Side-chain changes in a minibinder against a fascin-like domain

The target is a fascin-like domain-containing protein from Priestia aryabhattai.

Target sequence: MYYYDPYSNRYLDDSFINQRQTWRMALRGFNGKYVAAPDGGTHRQLIADRDVRDIWETFTLIQTPWEGRDRYALRTHNGTFVTADLANNGIVKADARHIGEWEIFRVHFFMWERRPRLALQADRGNGYYVSADPNKGYQLAADRPGVGEWERFGYEYF

Starting binder, 63 residues: KKTVDIDKVFDEISDEETERTLKEFIEKYLAELGDEVNDMSEEEIMSHVYGNMFYYLAVKQQQ

Here is the predicted structure of the unmutated complex.
Amino acid sequence: MYYYDPYSNRYLDDSFINQRQTWRMALRGFNGKYVAAPDGGTHRQLIADRDVRDIWETFTLIQTPWEGRDRYALRTHNGTFVTADLANNGIVKADARHIGEWEIFRVHFFMWERRPRLALQADRGNGYYVSADPNKGYQLAADRPGVGEWERFGYEYF
Amino acid sequence: KKTVDIDKVFDEISDEETERTLKEFIEKYLAELGDEVNDMSEEEIMSHVYGNMFYYLAVKQQQ
């Protein structure tokens, strides 16, 4: 099976999926803070409140082209997957052991005020965008119908 | 591995180089998408282009 790899701009066989796992990513909320998955996010909601990037702020972006263009899963340092929990108002945790519908996000890349940003849409779920809501302590939930300030994330590769 | 902050990458390249790179990626991905572009909005096309361009620039800076 072949997958389109936007990083090398070519179709890759299944063996190349593992090579993408060496590229790690951190996300920053609009407040400039890193998104953390506390203890890997298995019991606690993801939250944009960290000044320093460490293990809880480390994600692997995994391309899922068989689910459509620009669809991705995010894996934590524990090897679990970021999920929009549709049974619980779209709160974002990372307790999934497999990539199912709640773990597939459509990632929108764009320029905002001359800087690169991304938005995460729970495309296979409720269709809402992930926000870092300041009224909820910057905890992440897929709860917004569009992309505004709270839904624009900065990012780093490492 | 070195951390690459995408915001800082844009601080280090000229506006002319940024424009040239964007044009190259637009032309490349329009050609590769072919008929698929008929099912894509302009925003979808540009998201795909930006995602690849931002990653390319980050990889280039790490070298």
């Amino acid at each position: 099976m072949y997958y389109y790899d936007p990083y090398s701009n070519r179709y890759l066989d299944d063996s190349f999926i593992n090579q993408r796992q060496t590229w790690r990513m951190a996300l920053r909320g609009f407040n400039g803070k890193y998104v953390a998955a506390p203890d890997g996010g298995t019991h606690r909601q993801l939250i944009a409140d960290r000044d320093v990037r460490d293990i809880w702020e480390t994600f692997t972006l995994i391309q899922t082209p068989w689910e459509g263009r620009d669809r991705y899963a995010l894996r934590t340092h524990n090897g679990t997957f970021v999920t929009a929990d549709l049974a619980n108002n779209g709160i974002v945790k990372a307790d999934a052991r497999h990539i199912g519908e709640w773990e597939i996000f459509r990632v929108h890349f764009f320029m905002w005020e001359r800087r690169p940003r991304l938005a995460l849409q729970a495309d296979r779920g409720n269709g809402y965008y992930v926000s870092a809501d300041p009224n909820k302590g910057y905890q992440l939930a897929a709860d917004r119908p569009g992309v505004g300030e709270w839904e624009r994330f900065g990012y780093e590769y490492f | 591995k070195k951390t690459v902050d995408i915001d800082k990458v844009f601080d280090e390249i000229s506006d002319e180089e940024t424009e040239r790179t964007l044009k190259e990626f637009i032309e490349k991905y329009l050609a590769e998408l072919g008929d698929e572009v008929n099912d894509m909005s302009e925003e979808e096309i540009m998201s795909h282009v930006y995602g690849n361009m931002f990653y390319y620039l980050a990889v280039k800076q790490q070298q």

The structures and binding effects described here may be plausible, but all are computed and none is measured.

The first trial is Tyr29Phe/Tyr50Leu, and predicted binding stays about where it was. Binder position 29, in helix 1, has no stable contact with the target, whichever ring it carries. In helix 3, leucine covers the same target residues as Tyr50 did, Phe109, Phe110 and Met111, suggesting that this greasy patch accepts an aliphatic partner as well as an aromatic one. The starting design is kept.

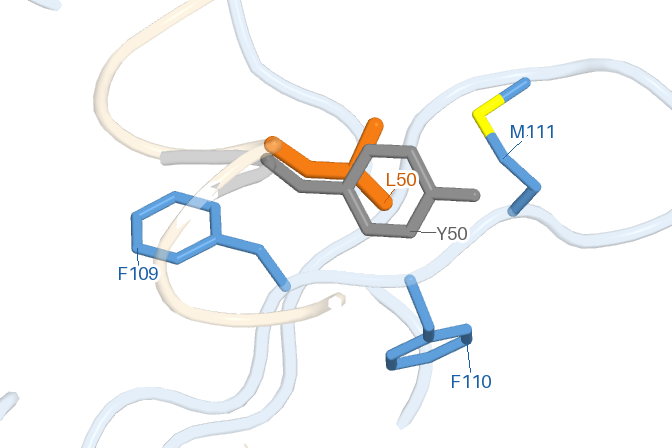
Tyr50Leu beside target Phe109, Phe110 and Met111, with the old side chain in gray, the new one in orange and target residues in blue. Only one of the repeated predictions is pictured each time, with dashes for its possible hydrogen bonds; the text counts only contacts that most of the models share.

Relative to the starting design, Met46Phe is predicted to bind worse. The helix 3 methionine only grazes target Phe109, and with phenylalanine the binder cannot be placed reliably. A rigid ring may not fit where a flexible chain did, though there are no dependable contacts to check this against. Met46 stays.

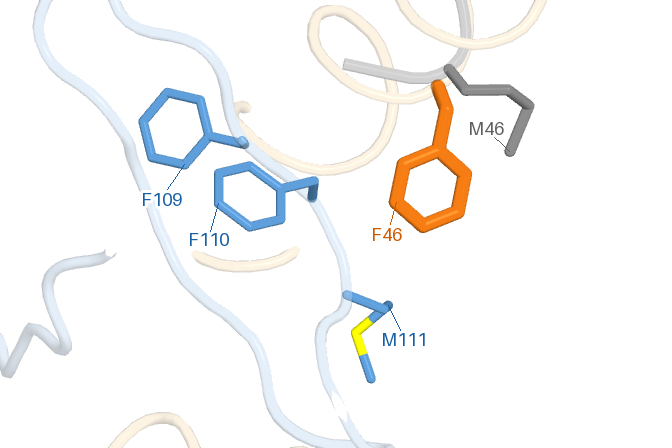
Met46Phe with target Phe109, Phe110 and Met111.

Versus the starting design, Thr18Ile is predicted to bind far better. The helix 1 threonine has no lasting contact, and isoleucine merely brushes target Arg114, too little to explain the gain. Further along the helix, binder Phe25 now meets target Tyr4, and binder Tyr29 and Glu32 meet target Tyr11, while a few contacts elsewhere lapse. The more hydrophobic residue may act indirectly, by settling the helix. This becomes the best design so far.

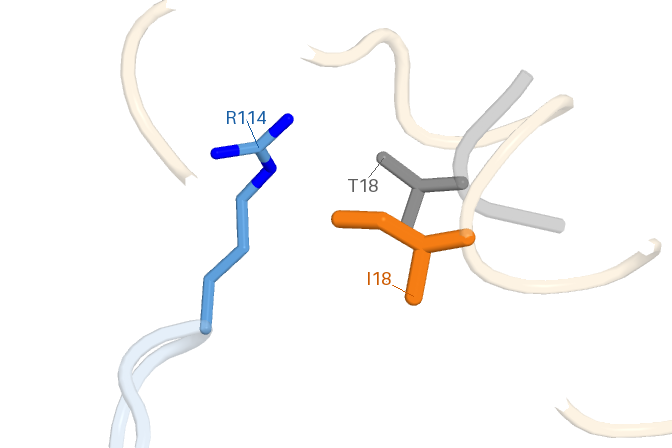
Thr18Ile with target Arg114.

It seems from the model that Glu32Pro/Glu43Arg/Asn52Met is strongly unfavorable to binding. In helix 3, Glu43 forms a salt bridge with target Arg106 and a hydrogen bond with target His108; arginine loses both and brings positive charge to a basic site. Met52 trades the asparagine's contacts with target Tyr4 and Tyr11 for one with target Pro6. Pro32 still touches target Tyr11, but proline tends to disrupt helices. The blame cannot be divided, and all three are dropped.

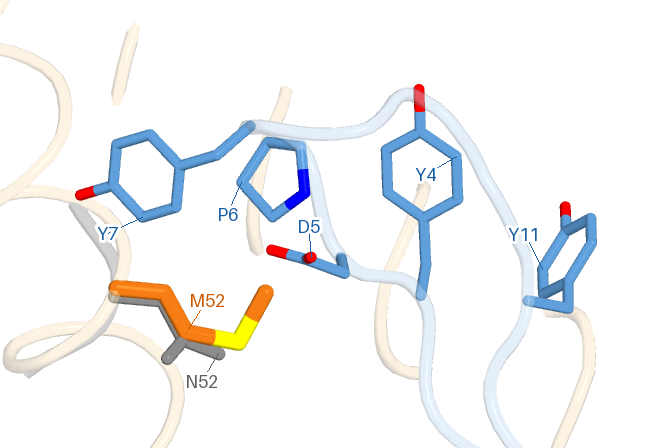
Asn52Met with target Tyr4, Pro6, Tyr7 and Tyr11.

Computed for Phe54Tyr: weaker binding to the target. This helix 3 phenylalanine lies against target Phe109, Phe110, Met111 and Pro116. Tyrosine exchanges Phe109 for target Tyr155 and hydrogen-bonds to the Phe110 backbone, while binder His48 loses target Asp70. Perhaps the new bond does not repay the cost of fitting a hydroxyl into nonpolar surroundings. The change is not kept.

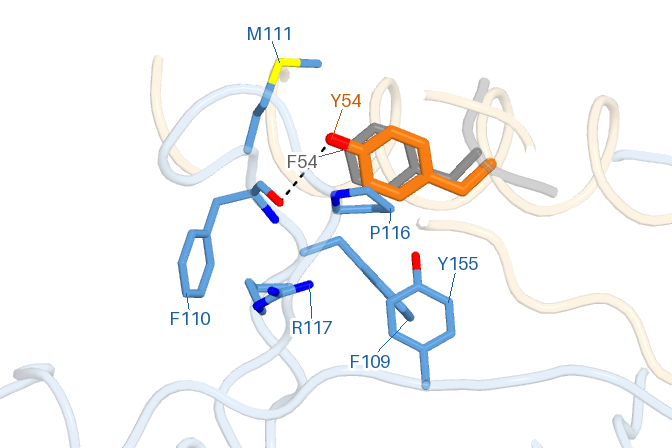
Phe54Tyr with target Phe109, Phe110, Met111, Pro116 and Tyr155.

If Glu24Ala were made, predicted binding would be essentially untouched. The helix 1 glutamate has no regular partner, and alanine only skims target Pro6. Several binder contacts with target Tyr4, Pro6 and Tyr11 disappear at no evident cost, hinting that this region contributes little. The best design so far is unchanged.

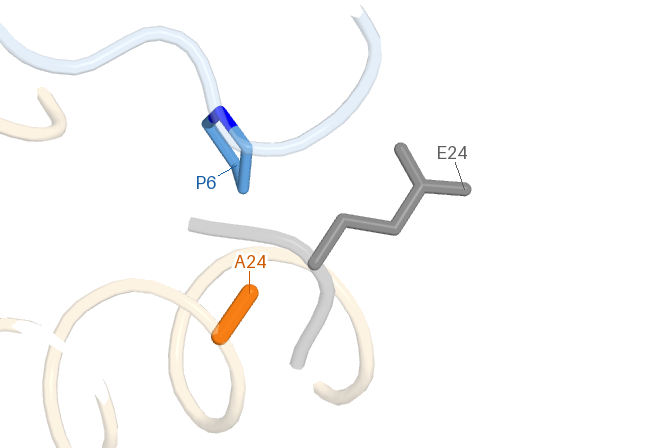
Glu24Ala with target Pro6.

With Ser47Gly, predicted binding goes down. The helix 3 serine hydrogen-bonds to the backbone of target Phe109, which glycine hardly reaches. Losing a bond to this strand is the likely cost, and glycine may also loosen the helix. Ser47 stays.

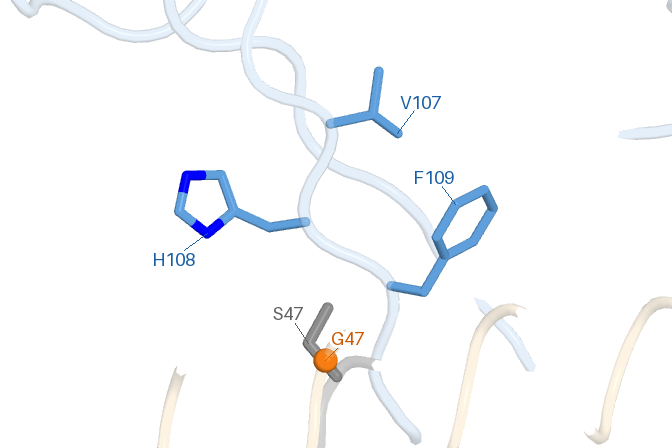
Ser47Gly with target Val107, His108 and Phe109.

Relative to the best design so far, Glu43Tyr/Asn52Leu is expected to bind about the same. Tyr43 gives up the salt bridge to target Arg106, but keeps the hydrogen bond to target His108 and rests against it. Leu52 leaves target Tyr4 and Tyr11 for a faint contact with Tyr3. The binder shifts, and its Glu44 picks up Arg106, which may compensate. Position 43 apparently need not be acidic, but neither change is adopted.

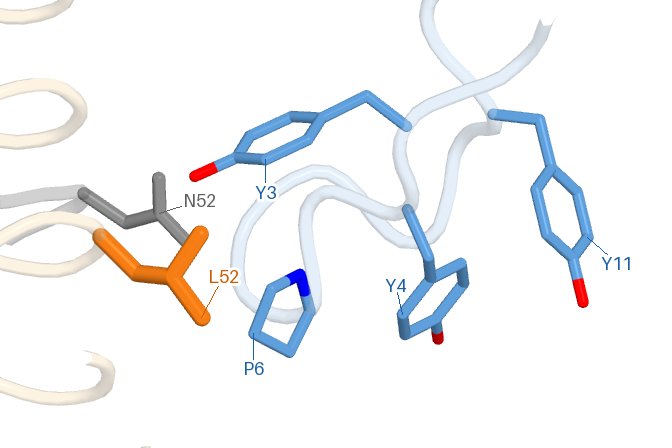
Asn52Leu with target Tyr3, Tyr4, Pro6 and Tyr11.

Versus the best design so far, Asp7Gln/Tyr29Leu is expected to bind worse. Asp7, in the binder's N-terminal loop, forms a salt bridge with target Arg117. Glutamine substitutes hydrogen bonds to Arg117 and the nearby target backbone, and binder Asp5 loses its bridge to target Arg28. Leu29 still touches target Tyr11 but cannot make the tyrosine's hydrogen bond to target Arg69. Charge pairing may matter more here than extra neutral bonds, although neither change is tested alone. Both are dropped.

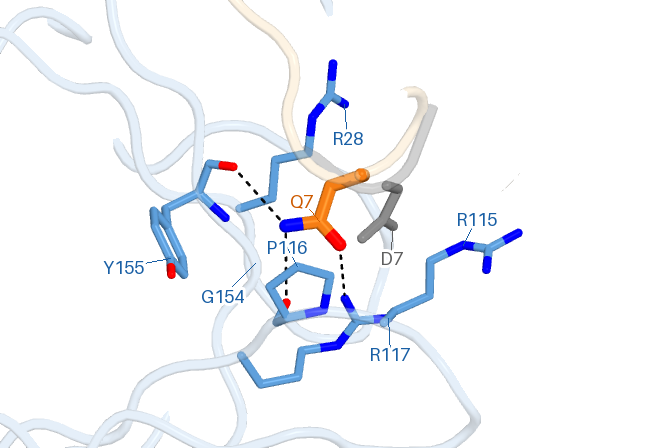
Asp7Gln with target Arg28, Arg115, Pro116, Arg117 and Tyr155.

Asp11Asn/Glu36Ile/His48Arg appears unfavorable to binding in the prediction. In the binder's loop, Asn11 reduces a salt bridge with target Arg115 to a hydrogen bond. In helix 2, Ile36 abandons the bridge to target Arg69. In helix 3, Arg48 turns a hydrogen bond with target Asp70 into a salt bridge, but sits close to the like charge of Arg69. All three make the binder more positive opposite arginines, a plausible shared cause, and none is kept.

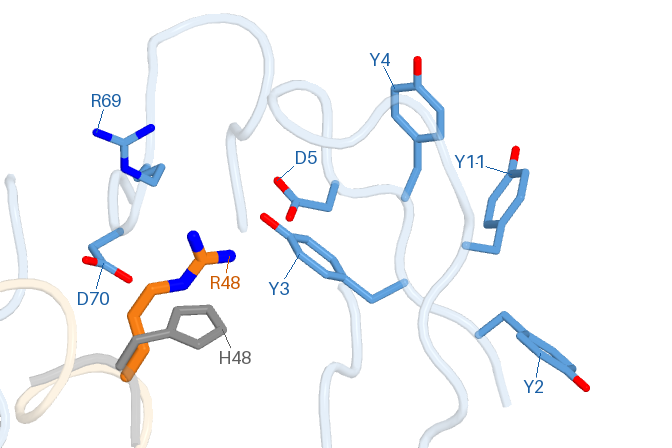
His48Arg with target Tyr11, Arg69 and Asp70.

Computed for Asn52Asp/Tyr55Arg: tighter binding to the target. Asp52 gives up target Tyr4 and Tyr11 and finds no stable partner. Like the tyrosine before it, Arg55 in helix 3 lies against target Trp23 and Tyr157, but it leaves target Pro6 and hydrogen-bonds to target Tyr72 instead of Trp23. A flat, positive guanidinium group suits aromatic rings, which may explain the gain, though the aspartate could contribute. Helix 1 also lets go of target Tyr4 and Tyr11, so those contacts look dispensable. Both changes enter the best design so far.

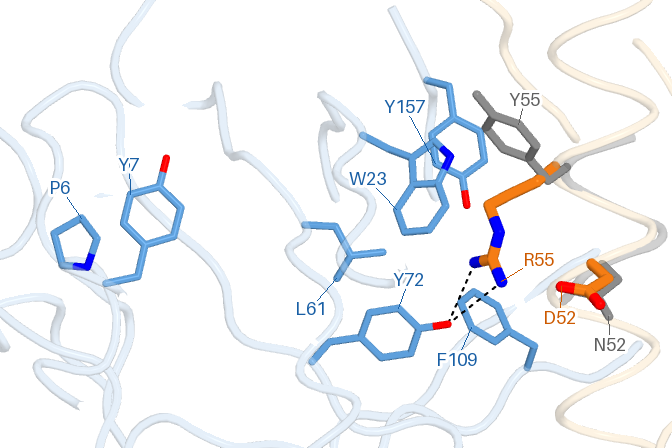
Tyr55Arg and Asn52Asp with target Pro6, Trp23, Tyr72 and Tyr157.

If Lys28Ala/Gln61Glu were made, predicted binding would be much the same. These binder positions, in helices 1 and 3, have no steady partner before or after, so the added net negative charge presumably has nothing to pair with. Neither is carried forward.

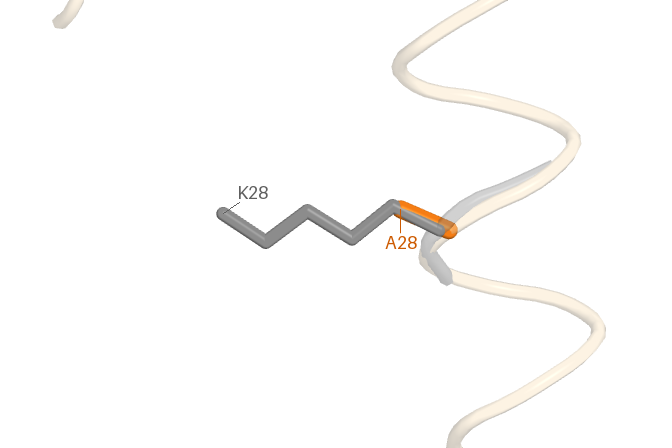
Lys28Ala, with no target residue near enough to be drawn.

With Asp5Met/Phe10Met, predicted binding holds roughly level. In the binder's loop, Met5 loses the salt bridge to target Arg28 but also removes a negative charge beside target Glu156, effects that may cancel. Met10 keeps the backbone hydrogen bond to target Arg114 while losing the ring's contacts with target Met111 and Pro116, at surprisingly little apparent cost. The pair is set aside.

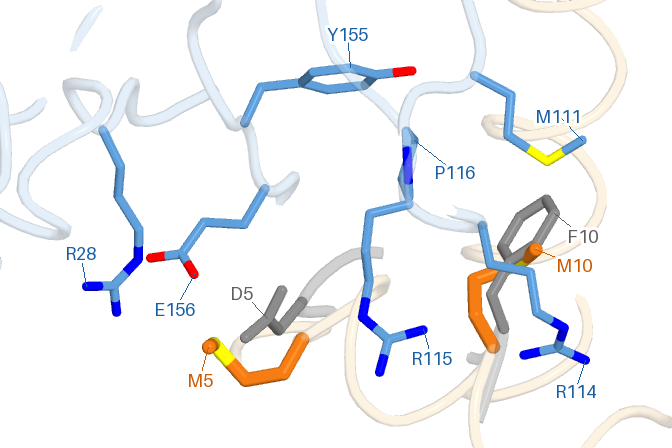
Phe10Met and Asp5Met with target Arg28, Met111, Arg114, Pro116 and Glu156.

Relative to the best design so far, Leu33Met is predicted to bind about as well. The helix 1 leucine just reaches target Arg69, and methionine lies more fully against it, but nonpolar contact with a flexible, charged side chain may be worth little. Leu33 stays.

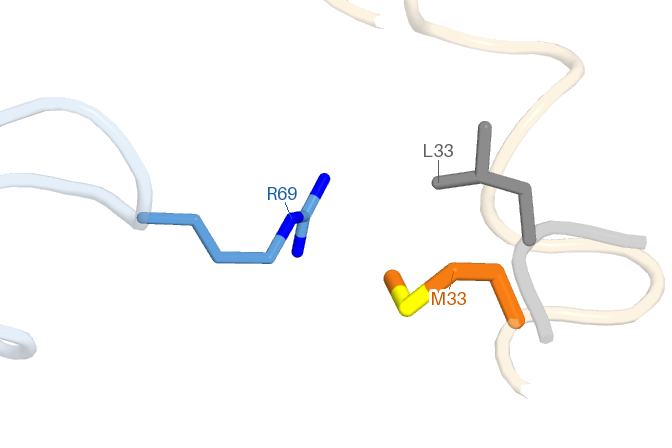
Leu33Met with target Arg69.

Versus the best design so far, Ile6Met/His48Asn/Phe54Met is predicted to bind better. Met6 keeps the isoleucine's contacts with target Pro116, Tyr155 and Tyr157 and adds a backbone-to-backbone hydrogen bond with Tyr155, while binder Val9 comes onto Pro116. Asn48 loses the hydrogen bond to target Asp70. Met54 retains only Pro116 of the phenylalanine's four target partners. Flexible methionines may let the loop sit closer to the target strand, but no single change can be credited. All three join the best design so far.

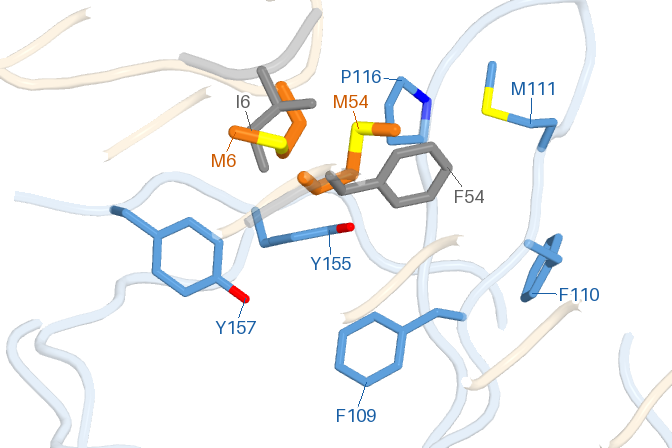
Ile6Met and Phe54Met with target Phe109, Phe110, Met111, Pro116, Tyr155 and Tyr157.

The model suggests that Arg55Glu is unfavorable to binding. Glutamate still touches target Trp23 and hydrogen-bonds to it, but loses the arginine's contact with target Tyr157 and its bond to target Tyr72. A shorter, negative side chain seems a poorer match for these electron-rich rings, so extra acidity does not help everywhere. Arg55 stays.

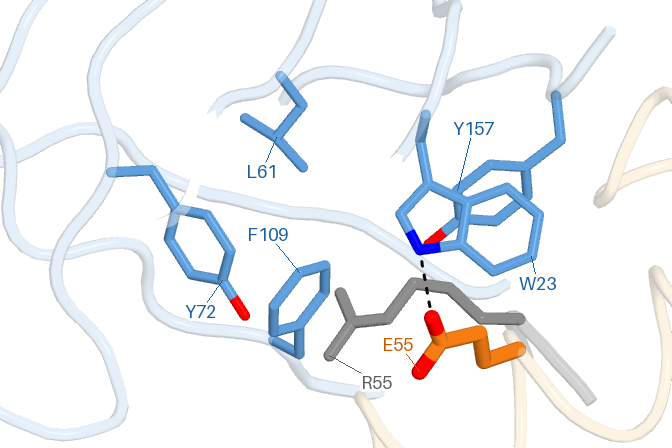
Arg55Glu with target Trp23, Tyr72 and Tyr157.

Computed for Met6Leu/Gly51Ala/Met54Phe: weaker binding to the target. Leu6 keeps the methionine's side-chain contacts but loses the backbone bond to target Tyr155, and binder Val9 leaves target Pro116. In helix 3, Ala51 rests on target Phe109, which glycine only grazed, and Phe54 regains target Phe110 and Met111. The result fits the idea that the loop's seating matters more than added packing, though crowding by the alanine is also possible. None is kept.

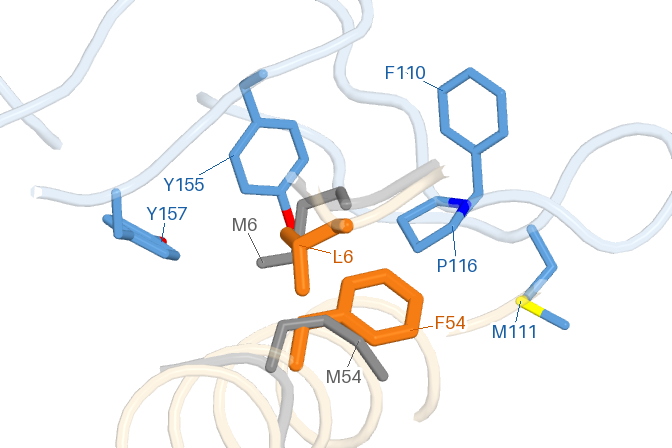
Met6Leu and Met54Phe with target Phe110, Met111, Pro116, Tyr155 and Tyr157.

The best design overall carries Ile6Met/Thr18Ile/His48Asn/Asn52Asp/Phe54Met/Tyr55Arg. It is predicted to bind far better than the start, and its interface is modelled with confidence.

Final binder: KKTVDMDKVFDEISDEEIERTLKEFIEKYLAELGDEVNDMSEEEIMSNVYGDMMRYLAVKQQQ

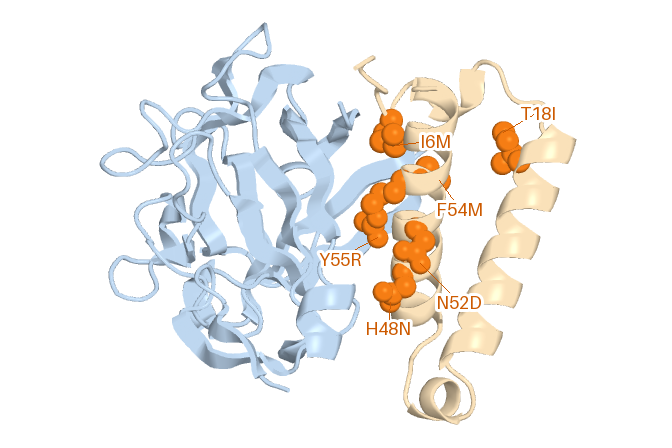
The final complex, with the target in pale blue, the binder in pale orange and side chains that differ from the start as orange spheres.

The predictions favor a binder whose N-terminal loop pairs backbone to backbone with target Tyr155 and Tyr157, through binder Met6 and Val4, with nonpolar side chains gathered around target Pro116. In helix 3 they favor serine at 47 for the target backbone, tyrosine or leucine at 50 for target Phe109 to Met111, and arginine at 55 among target Trp23, Tyr72 and Tyr157. Methionine is favored at binder positions 6 and 54, though only as part of a combination. Isoleucine at 18 gives the one large predicted gain, despite making little contact.

Around this core, the predictions favor acids that directly face target arginines: binder Asp7 for Arg28 and Arg117, Glu32 and Glu36 for Arg69, and Glu43 or Glu44 for Arg106. Among single changes to the binder, they argue against phenylalanine at 46, glycine at 47, tyrosine at 54 and glutamate at 55. Less certainly, since these come in combinations, they discourage proline in helix 1 and new positive charge beside the target's arginines.